Design review of a minibinder against a DUF3368 domain

An arginine on one of the target's helices stood out at this site, where the starting binder met it with an aromatic ring, a hydroxyl and a carboxylate. The target was a DUF3368 domain-containing protein from unclassified Bacteroidota, and the binder was a 64-residue helical miniprotein.

Target sequence: MPVCLPDTSCLIHLDRIDRLDLLRALYDDVRIPPAVRHEYGDAPKGIEVASAPEEMLVRLLRRTVDAGEAEVIARATELDNSHAILDDAAARREASELELTVLGTVGLILRAKQAGHISAVRPLLDALQGSGFWMSDALYQHALRRAGEE

Starting binder sequence: MSKEEIEEELEELIESLLEYMGVSPSHPKYQEIAEEMRKKLKGYEFFNSDAEEGIEIIKKILSQ

Predicted starting complex, target first:
Amino acid sequence: MPVCLPDTSCLIHLDRIDRLDLLRALYDDVRIPPAVRHEYGDAPKGIEVASAPEEMLVRLLRRTVDAGEAEVIARATELDNSHAILDDAAARREASELELTVLGTVGLILRAKQAGHISAVRPLLDALQGSGFWMSDALYQHALRRAGEE
Amino acid sequence: MSKEEIEEELEELIESLLEYMGVSPSHPKYQEIAEEMRKKLKGYEFFNSDAEEGIEIIKKILSQ
């Protein structure tokens, strides 16, 4: 079972649509680094605040990504099996270059349906858009197609 | 995800974006566009940047 490492964006938007529960539904081990806690606030129920990751790598990543993203990526490099939840393009590019497993918030929701924790993705995608989460129409339609809800 | 699952997700994304842009499988440039997308996209985990890059590839080749 991978360790889930959500960034601040994922926490904010799942919180806004009242579905923070999906993280613990999909993962037994959910951790946020100190920078994500600082940006988001107190850790939600069932989510652990982990110690700071390796300082040197965080400093290097901070050149291109924000503090929360840098600590998520750095922690992911220290684990054998993790899923980093990142939505920003620069953060995803950095994580991919480090060969980390990266999910987006939309991908997390689709996995929740595939695992049987929700019956449909469309209401949650609509709620995400209403919460201020940016989602291109192309990605929205692709997610519906993959869920069998088009 | 297995390598086979990643490849399947990439193919699904390619088909989805071509459909979204109204490019049918019979379009004379369909295979050219699909090959360029295979080269440039990672094609899994539902990212805006992959969708946007795919759309730009389609637009570029259709404009040629």

The effect of every mutation was judged from predicted complexes, so structures and outcomes alike were computed rather than measured. Each variant was made from the current lead, initially the starting binder, and compared with it.

Variant 1. Once phenylalanine 47 to glutamine, serine 49 to glutamate and alanine 51 to glutamine were combined, binding was expected to decrease sharply. The binder's loop residue Phe47 had rested on the target's Arg92 and Val102 to Gly104. In helix 3, Ser49 had hydrogen bonded to that arginine and Ala51 had touched the target's Leu139. No reliable complex emerged, and blame could not be divided among the mutations.

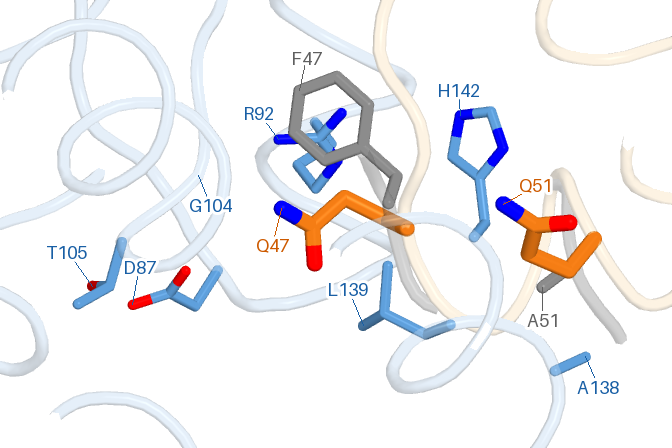
Phenylalanine 47 to glutamine and alanine 51 to glutamine with the target's Arg92, Gly104 and Leu139, with old side chains gray, new ones orange and target residues blue. These views use one predicted model apiece and draw its polar contacts as dashes; the discussion ignores those that don't recur across predictions.

Variant 2. With serine 16 to threonine, in helix 1, the binder was predicted to bind far less avidly. Ser16 had nestled against the target's His142 and hydrogen bonded to it. Threonine kept the hydroxyl, yet the binder could no longer be placed with confidence. Branching so near the backbone may have crowded the site or strained the helix.

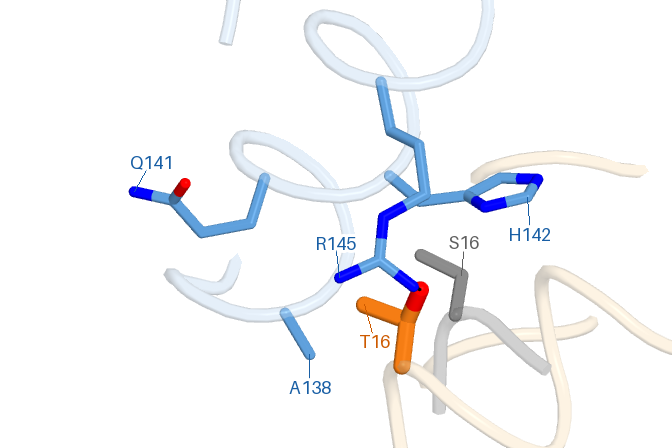
Serine 16 to threonine with the target's Gln141, His142 and Arg145.

Variant 3. Put simply, tyrosine 20 to methionine made the binder stick less tightly in the prediction. From helix 1, Tyr20 had hydrogen bonded to the target's Asp137 and lain against Ala138 and Gln141. Methionine kept the latter contacts and reached His142, but had no hydroxyl for the aspartate. That loss probably outweighed new contacts from the binder's Tyr44 and Glu52.

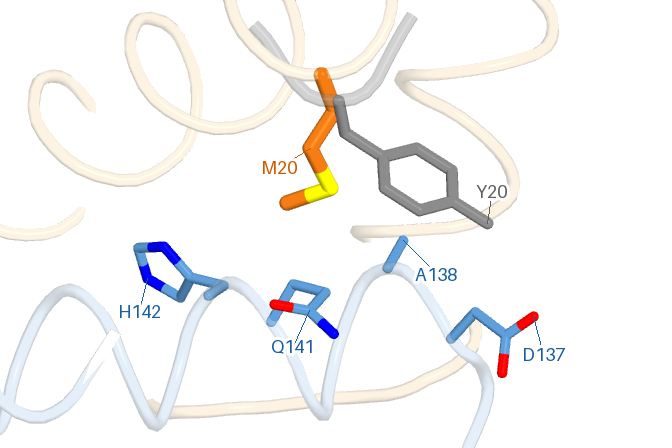
Tyrosine 20 to methionine with the target's Asp137, Ala138, Gln141 and His142.

Variant 4. Serine 16 to aspartate, glutamate 45 to proline and phenylalanine 47 to serine were together thought to leave the binder less able to bind. Asp16 kept the hydrogen bond to the target's His142 and added a salt bridge to Arg145. In the loop, Pro45 gave up glutamate's contacts with the target's Leu103 and Arg111, while Ser47 hydrogen bonded to Arg92 but left Val102 to Gly104. Gains and losses were mixed, with no mutation isolated.

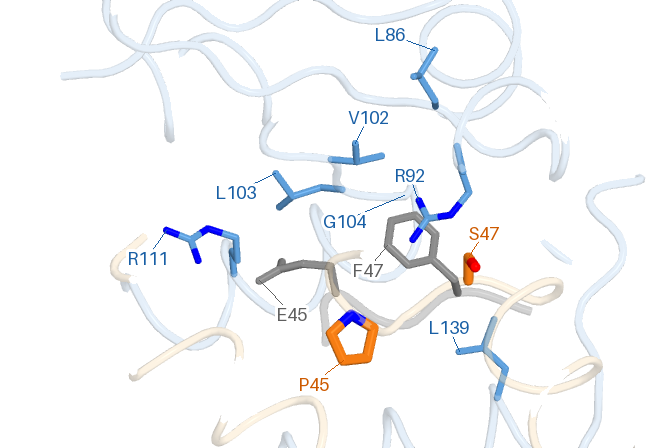
Phenylalanine 47 to serine and glutamate 45 to proline with the target's Arg92, Val102, Leu103 and Arg111.

Variant 5. Once asparagine 48 to valine was introduced, in helix 3, binding was expected to fall steeply. Asn48 had hydrogen bonded to the target's backbone at Trp134 and Ser136, and no dependable complex formed without it. An amide can both donate and accept hydrogen bonds, which suits an exposed loop backbone, whereas valine's side chain can do neither.

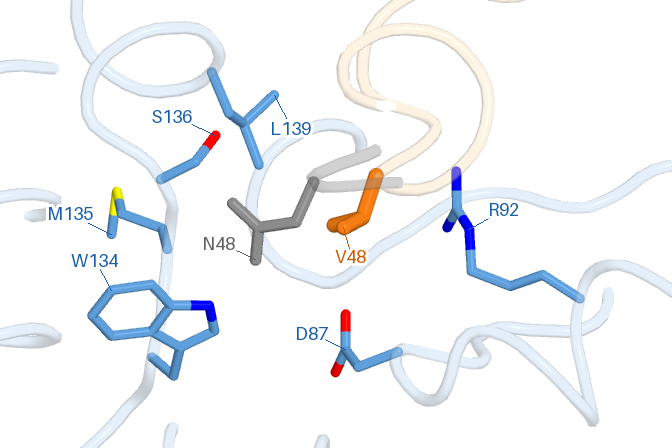
Asparagine 48 to valine with the target's Trp134, Met135, Ser136 and Leu139.

Variant 6. With leucine 13 to glutamine, in helix 1, the modelled binder bound less avidly. Both side chains leaned on the target's His142, but the binder's Tyr20 lost its hydrogen bond to Asp137, and its Phe46 drew away from Gly107. The nonpolar leucine may have helped seat its neighbours.

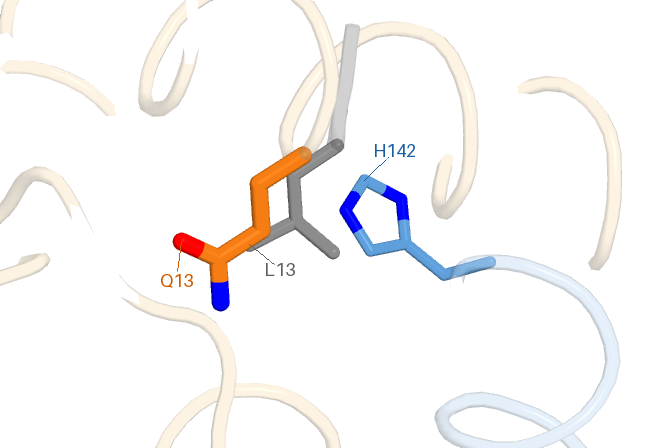
Leucine 13 to glutamine with the target's His142.

Variant 7. Tyrosine 20 to asparagine made the binder stick far less tightly in the prediction, and its position on the target became uncertain. Asparagine was probably too short to replace tyrosine's bond to the target's Asp137 or to cover Ala138 and Gln141. The longer methionine had kept some of that coverage and fared less badly.

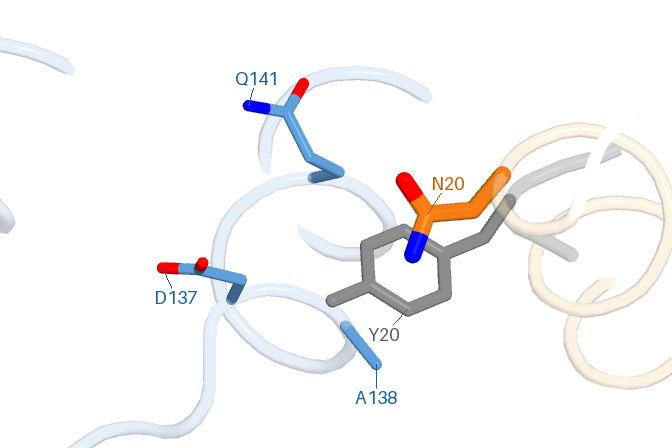
Tyrosine 20 to asparagine with the target's Asp137, Ala138 and Gln141.

Variant 8. Glutamate 45 to aspartate was thought to leave the binder much better able to bind, and this variant became the current lead. The shorter loop residue still touched the target's Leu103 and paired with Arg111, and now also hydrogen bonded to the backbone of Gly104. The binder's Tyr44 gained a hydrogen bond to the target's Val102 backbone, suggesting that the loop as a whole had settled more snugly.

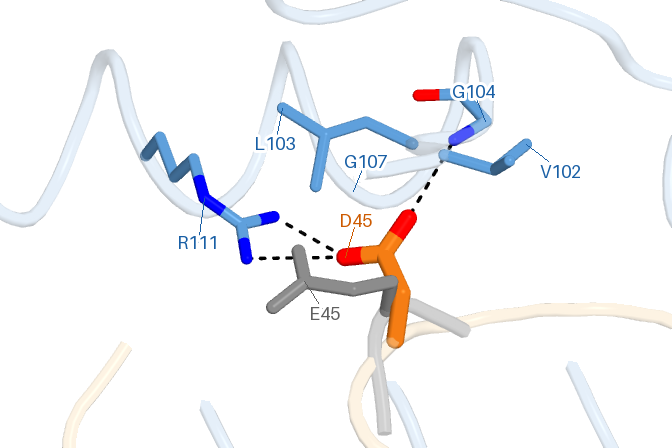
Glutamate 45 to aspartate with the target's Val102, Leu103, Gly104 and Arg111.

Variant 9. Once tyrosine 44 to leucine was made in that loop, binding was expected to drop markedly. The hydrogen bond to the target's Val102 backbone disappeared, and leucine only grazed Arg92 and Ser96. It apparently lacked the reach and polar tip needed here.

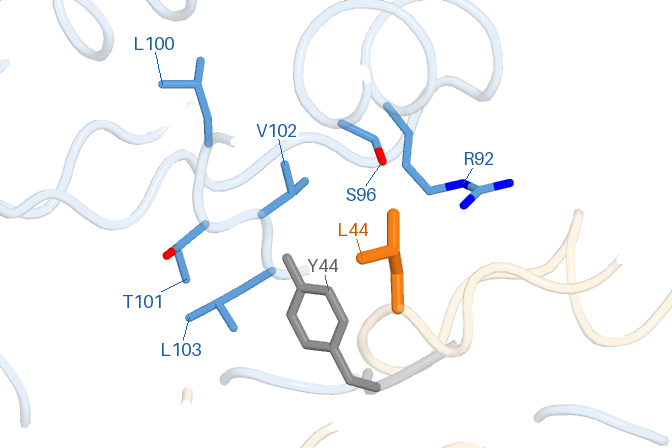
Tyrosine 44 to leucine with the target's Arg92, Ser96 and Val102.

Variant 10. With glutamate 19 to proline, the binder was predicted to bind much less avidly. Glu19 had formed a salt bridge with the target's Arg145, though it also lay near the like-charged Glu150. No trustworthy complex remained. Besides removing the charge, proline probably disrupted helix 1, since it lacks the backbone hydrogen that helical bonding requires.

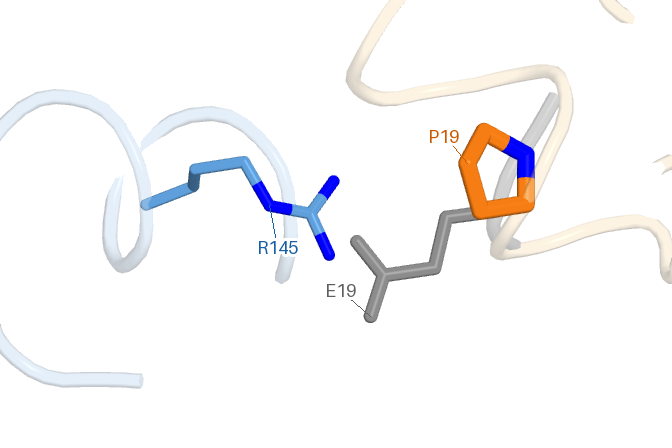
Glutamate 19 to proline with the target's Arg145.

Variant 11. Put simply, serine 16 to aspartate, tyrosine 44 to aspartate and serine 49 to tyrosine made the modelled binder stick far less tightly. Asp16 again paired with the target's Arg145. However, Asp44 lost the bond to the target's Val102 and only brushed Arg92, while Tyr49 traded serine's bond to Arg92 for contact with Ala89. The loss at position 44 echoed variant 9, though its share was unknown.

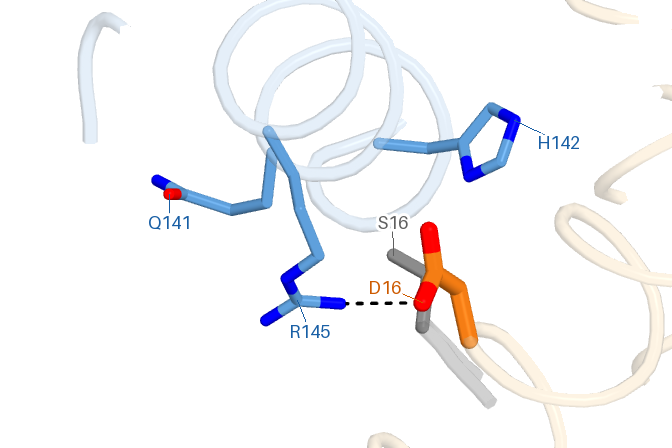
Serine 16 to aspartate with the target's Gln141, His142 and Arg145.

Variant 12. Glutamate 4 to lysine, serine 16 to aspartate and alanine 51 to valine were thought to leave the binder better able to bind, and all were carried into the current lead. Position 4, in helix 1, made no lasting target contact either way, and Val51 touched the target's Ala138 and Leu139 as alanine had. Asp16 kept its bond to the target's His142 and added the Arg145 salt bridge, while the binder's Glu12 gained one with Arg146. Better charge pairing was a plausible explanation, but no mutation was tested alone.

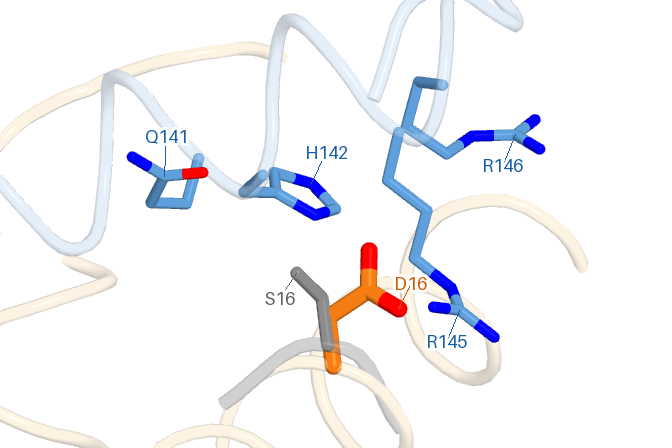
Serine 16 to aspartate with the target's His142, Arg145 and Arg146.

Variant 13. Once leucine 18 to phenylalanine was introduced, binding was expected to decrease. Neither side chain at this helix 1 position touched the target consistently, so the contacts did not explain the result.

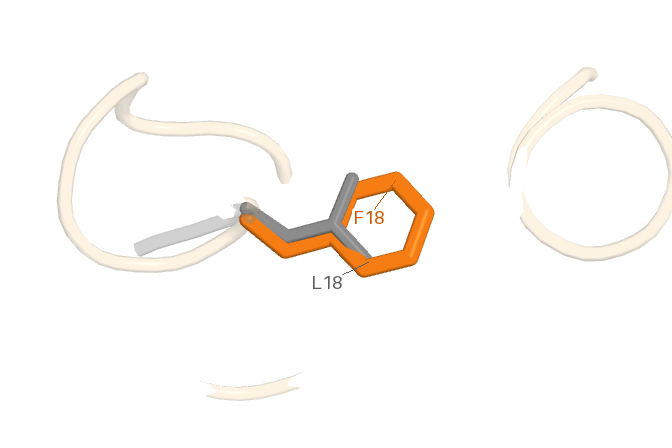
Leucine 18 to phenylalanine, with no target residue close enough to be drawn.

Variant 14. With glutamate 19 to tyrosine, aspartate 45 to methionine and asparagine 48 to isoleucine, predicted binding was far less avid. Tyr19 lost the salt bridge to the target's Arg145. Met45 left the target's Gly104 and Arg111 for Thr101, and Ile48 left Trp134 and Ser136 for Val106 and Leu139. The binder took up a different pose, and its new nonpolar contacts seemingly could not replace the polar ones.

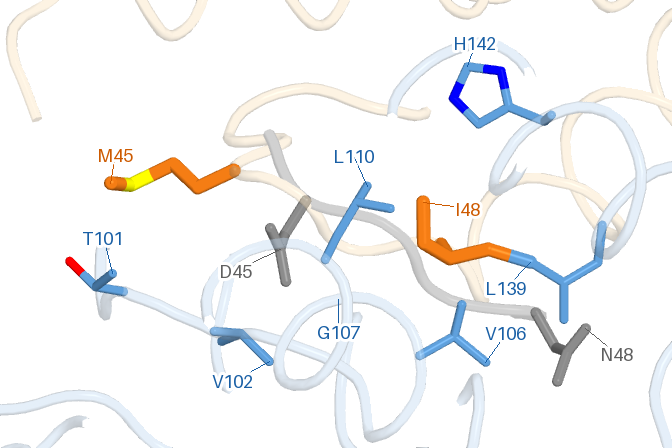
Asparagine 48 to isoleucine and aspartate 45 to methionine with the target's Thr101, Val106 and Leu139, with the old binder laid onto the new pose.

Variant 15. Aspartate 45 to proline made the binder stick more tightly in the prediction, giving a new current lead. Proline surrendered aspartate's contacts with the target's Leu103, Gly104 and Arg111 and merely skimmed Arg92. However, the binder's Met1 now reached Leu103 and Arg111, and its Tyr44 exchanged the Val102 bond for one from its own backbone to Arg92. Proline may have stiffened the loop in a useful shape. In hindsight, this pointed to Ser47 as the liability in variant 4, although the backgrounds differed.

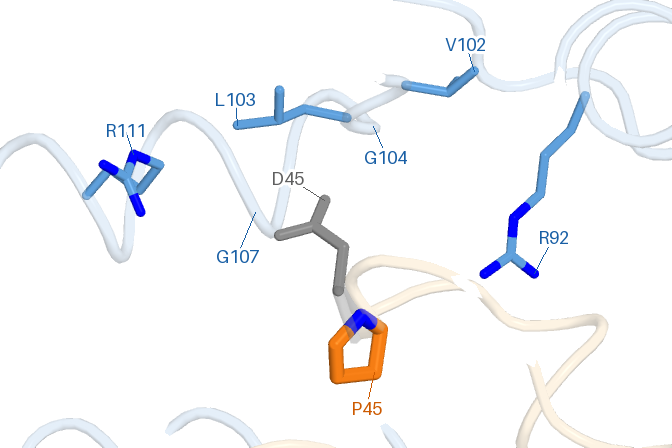
Aspartate 45 to proline with the target's Arg92, Leu103, Gly104 and Arg111.

Variant 16. Asparagine 48 to tyrosine was thought to leave the binder much less able to bind. The ring lay against the target's Gly107, Leu110 and Arg146 in an altered pose, abandoning the backbone of Trp134 and Ser136. Backbone bonds from the binder's Lys42 and Tyr44 to the target's Arg92 also vanished. Like valine and isoleucine, tyrosine apparently could not stand in for the compact amide.

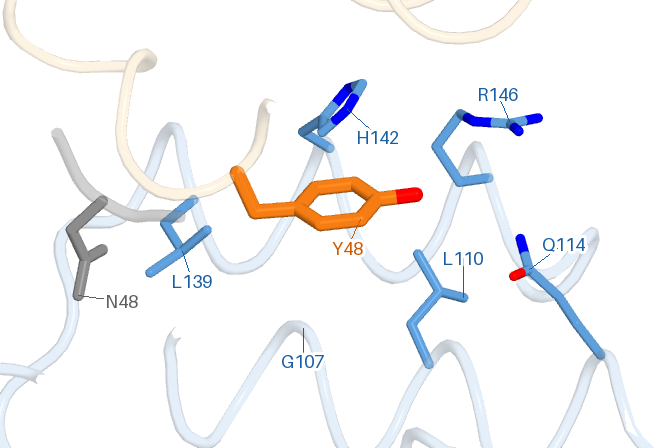
Asparagine 48 to tyrosine with the target's Gly107, Leu110 and Arg146, with the old binder laid onto the new pose.

Variant 17. Once serine 49 to alanine was made, binding was expected to decrease. Removing the hydroxyl removed the hydrogen bond to the target's Arg92, leaving only a faint contact with Ala89. This single mutation suggested that the bond contributed in its own right.

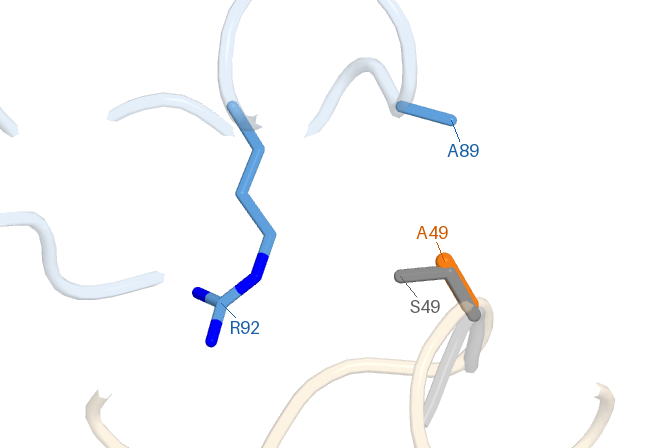
Serine 49 to alanine with the target's Ala89 and Arg92.

Variant 18. With tyrosine 44 to valine, the modelled binder bound far less avidly. In the current lead, Tyr44 had lain across the target's Leu103, Gly107 and Arg111, with its backbone bonded to Arg92. Valine scarcely reached Arg92 and Val102, and the binder's Met1 lost its hold on Leu103 and Arg111. As with leucine, a smaller side chain seemed unable to replace the ring.

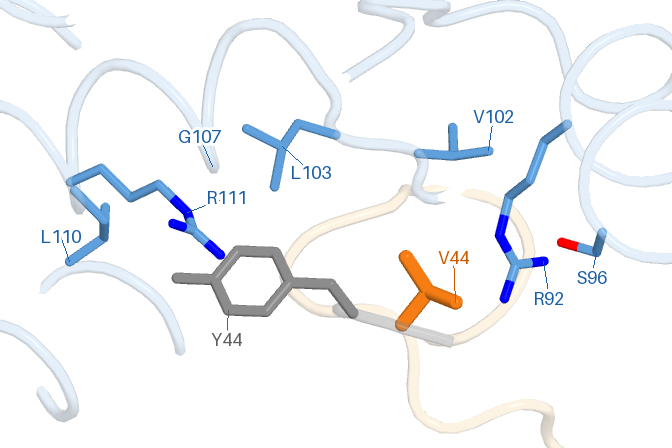
Tyrosine 44 to valine with the target's Arg92, Leu103, Gly107 and Arg111.

Variant 19. Put simply, glutamate 12 to glutamine, aspartate 16 to glutamate and serine 49 to leucine made the binder stick much less tightly in the prediction. The mutations removed a charge facing the target's Arg145 and Arg146, lengthened the side chain beside His142 and deleted the hydroxyl bonded to Arg92. No credible complex was found, and their effects could not be separated.

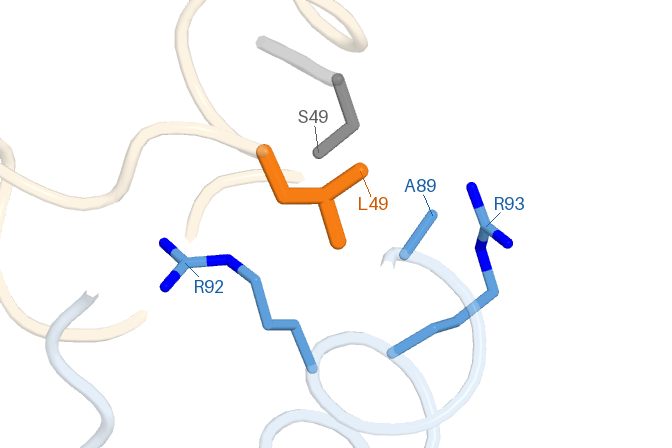
Serine 49 to leucine with the target's Ala89, Arg92 and Arg93.

The best design overall was variant 15, with a confidently modelled interface and far better predicted binding than the start. It carried glutamate 4 to lysine, serine 16 to aspartate, glutamate 45 to proline and alanine 51 to valine.

Final binder sequence: MSKKEIEEELEELIEDLLEYMGVSPSHPKYQEIAEEMRKKLKGYPFFNSDVEEGIEIIKKILSQ

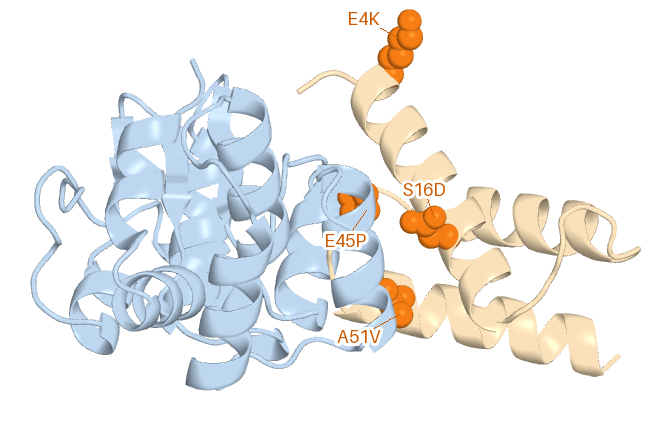
The whole final complex, with the target pale blue, the binder pale orange and side chains that differ from the start as orange spheres.

The predictions favored an aromatic binder loop over the target's nonpolar surface, with Tyr44 on Leu103, Gly107 and Arg111, Phe46 on Val106 and Leu110, and Phe47 between Arg92 and Val102 to Gly104. The evidence was strongest for Tyr44, since Phe47 changed only in combinations and Phe46 was never varied. Position 45 did best as proline and well as aspartate, probably through loop shape.

Around that loop, the predictions favored precise polar partners on the binder: Asn48 for the target's Trp134 and Ser136 backbone, Ser49 and the untested Asp50 for Arg92, and Tyr20 for Asp137. The best design also set Leu13 against the target's His142, Val51 against Ala138 and Leu139, and acids at positions 9, 12 and 16 against Arg145 and Arg146. The changes to avoid, on these predictions, were replacing Asn48, shrinking Tyr20 or Tyr44, removing the Ser49 hydroxyl, and placing glutamine at 13, threonine at 16, phenylalanine at 18 or proline at 19 in helix 1.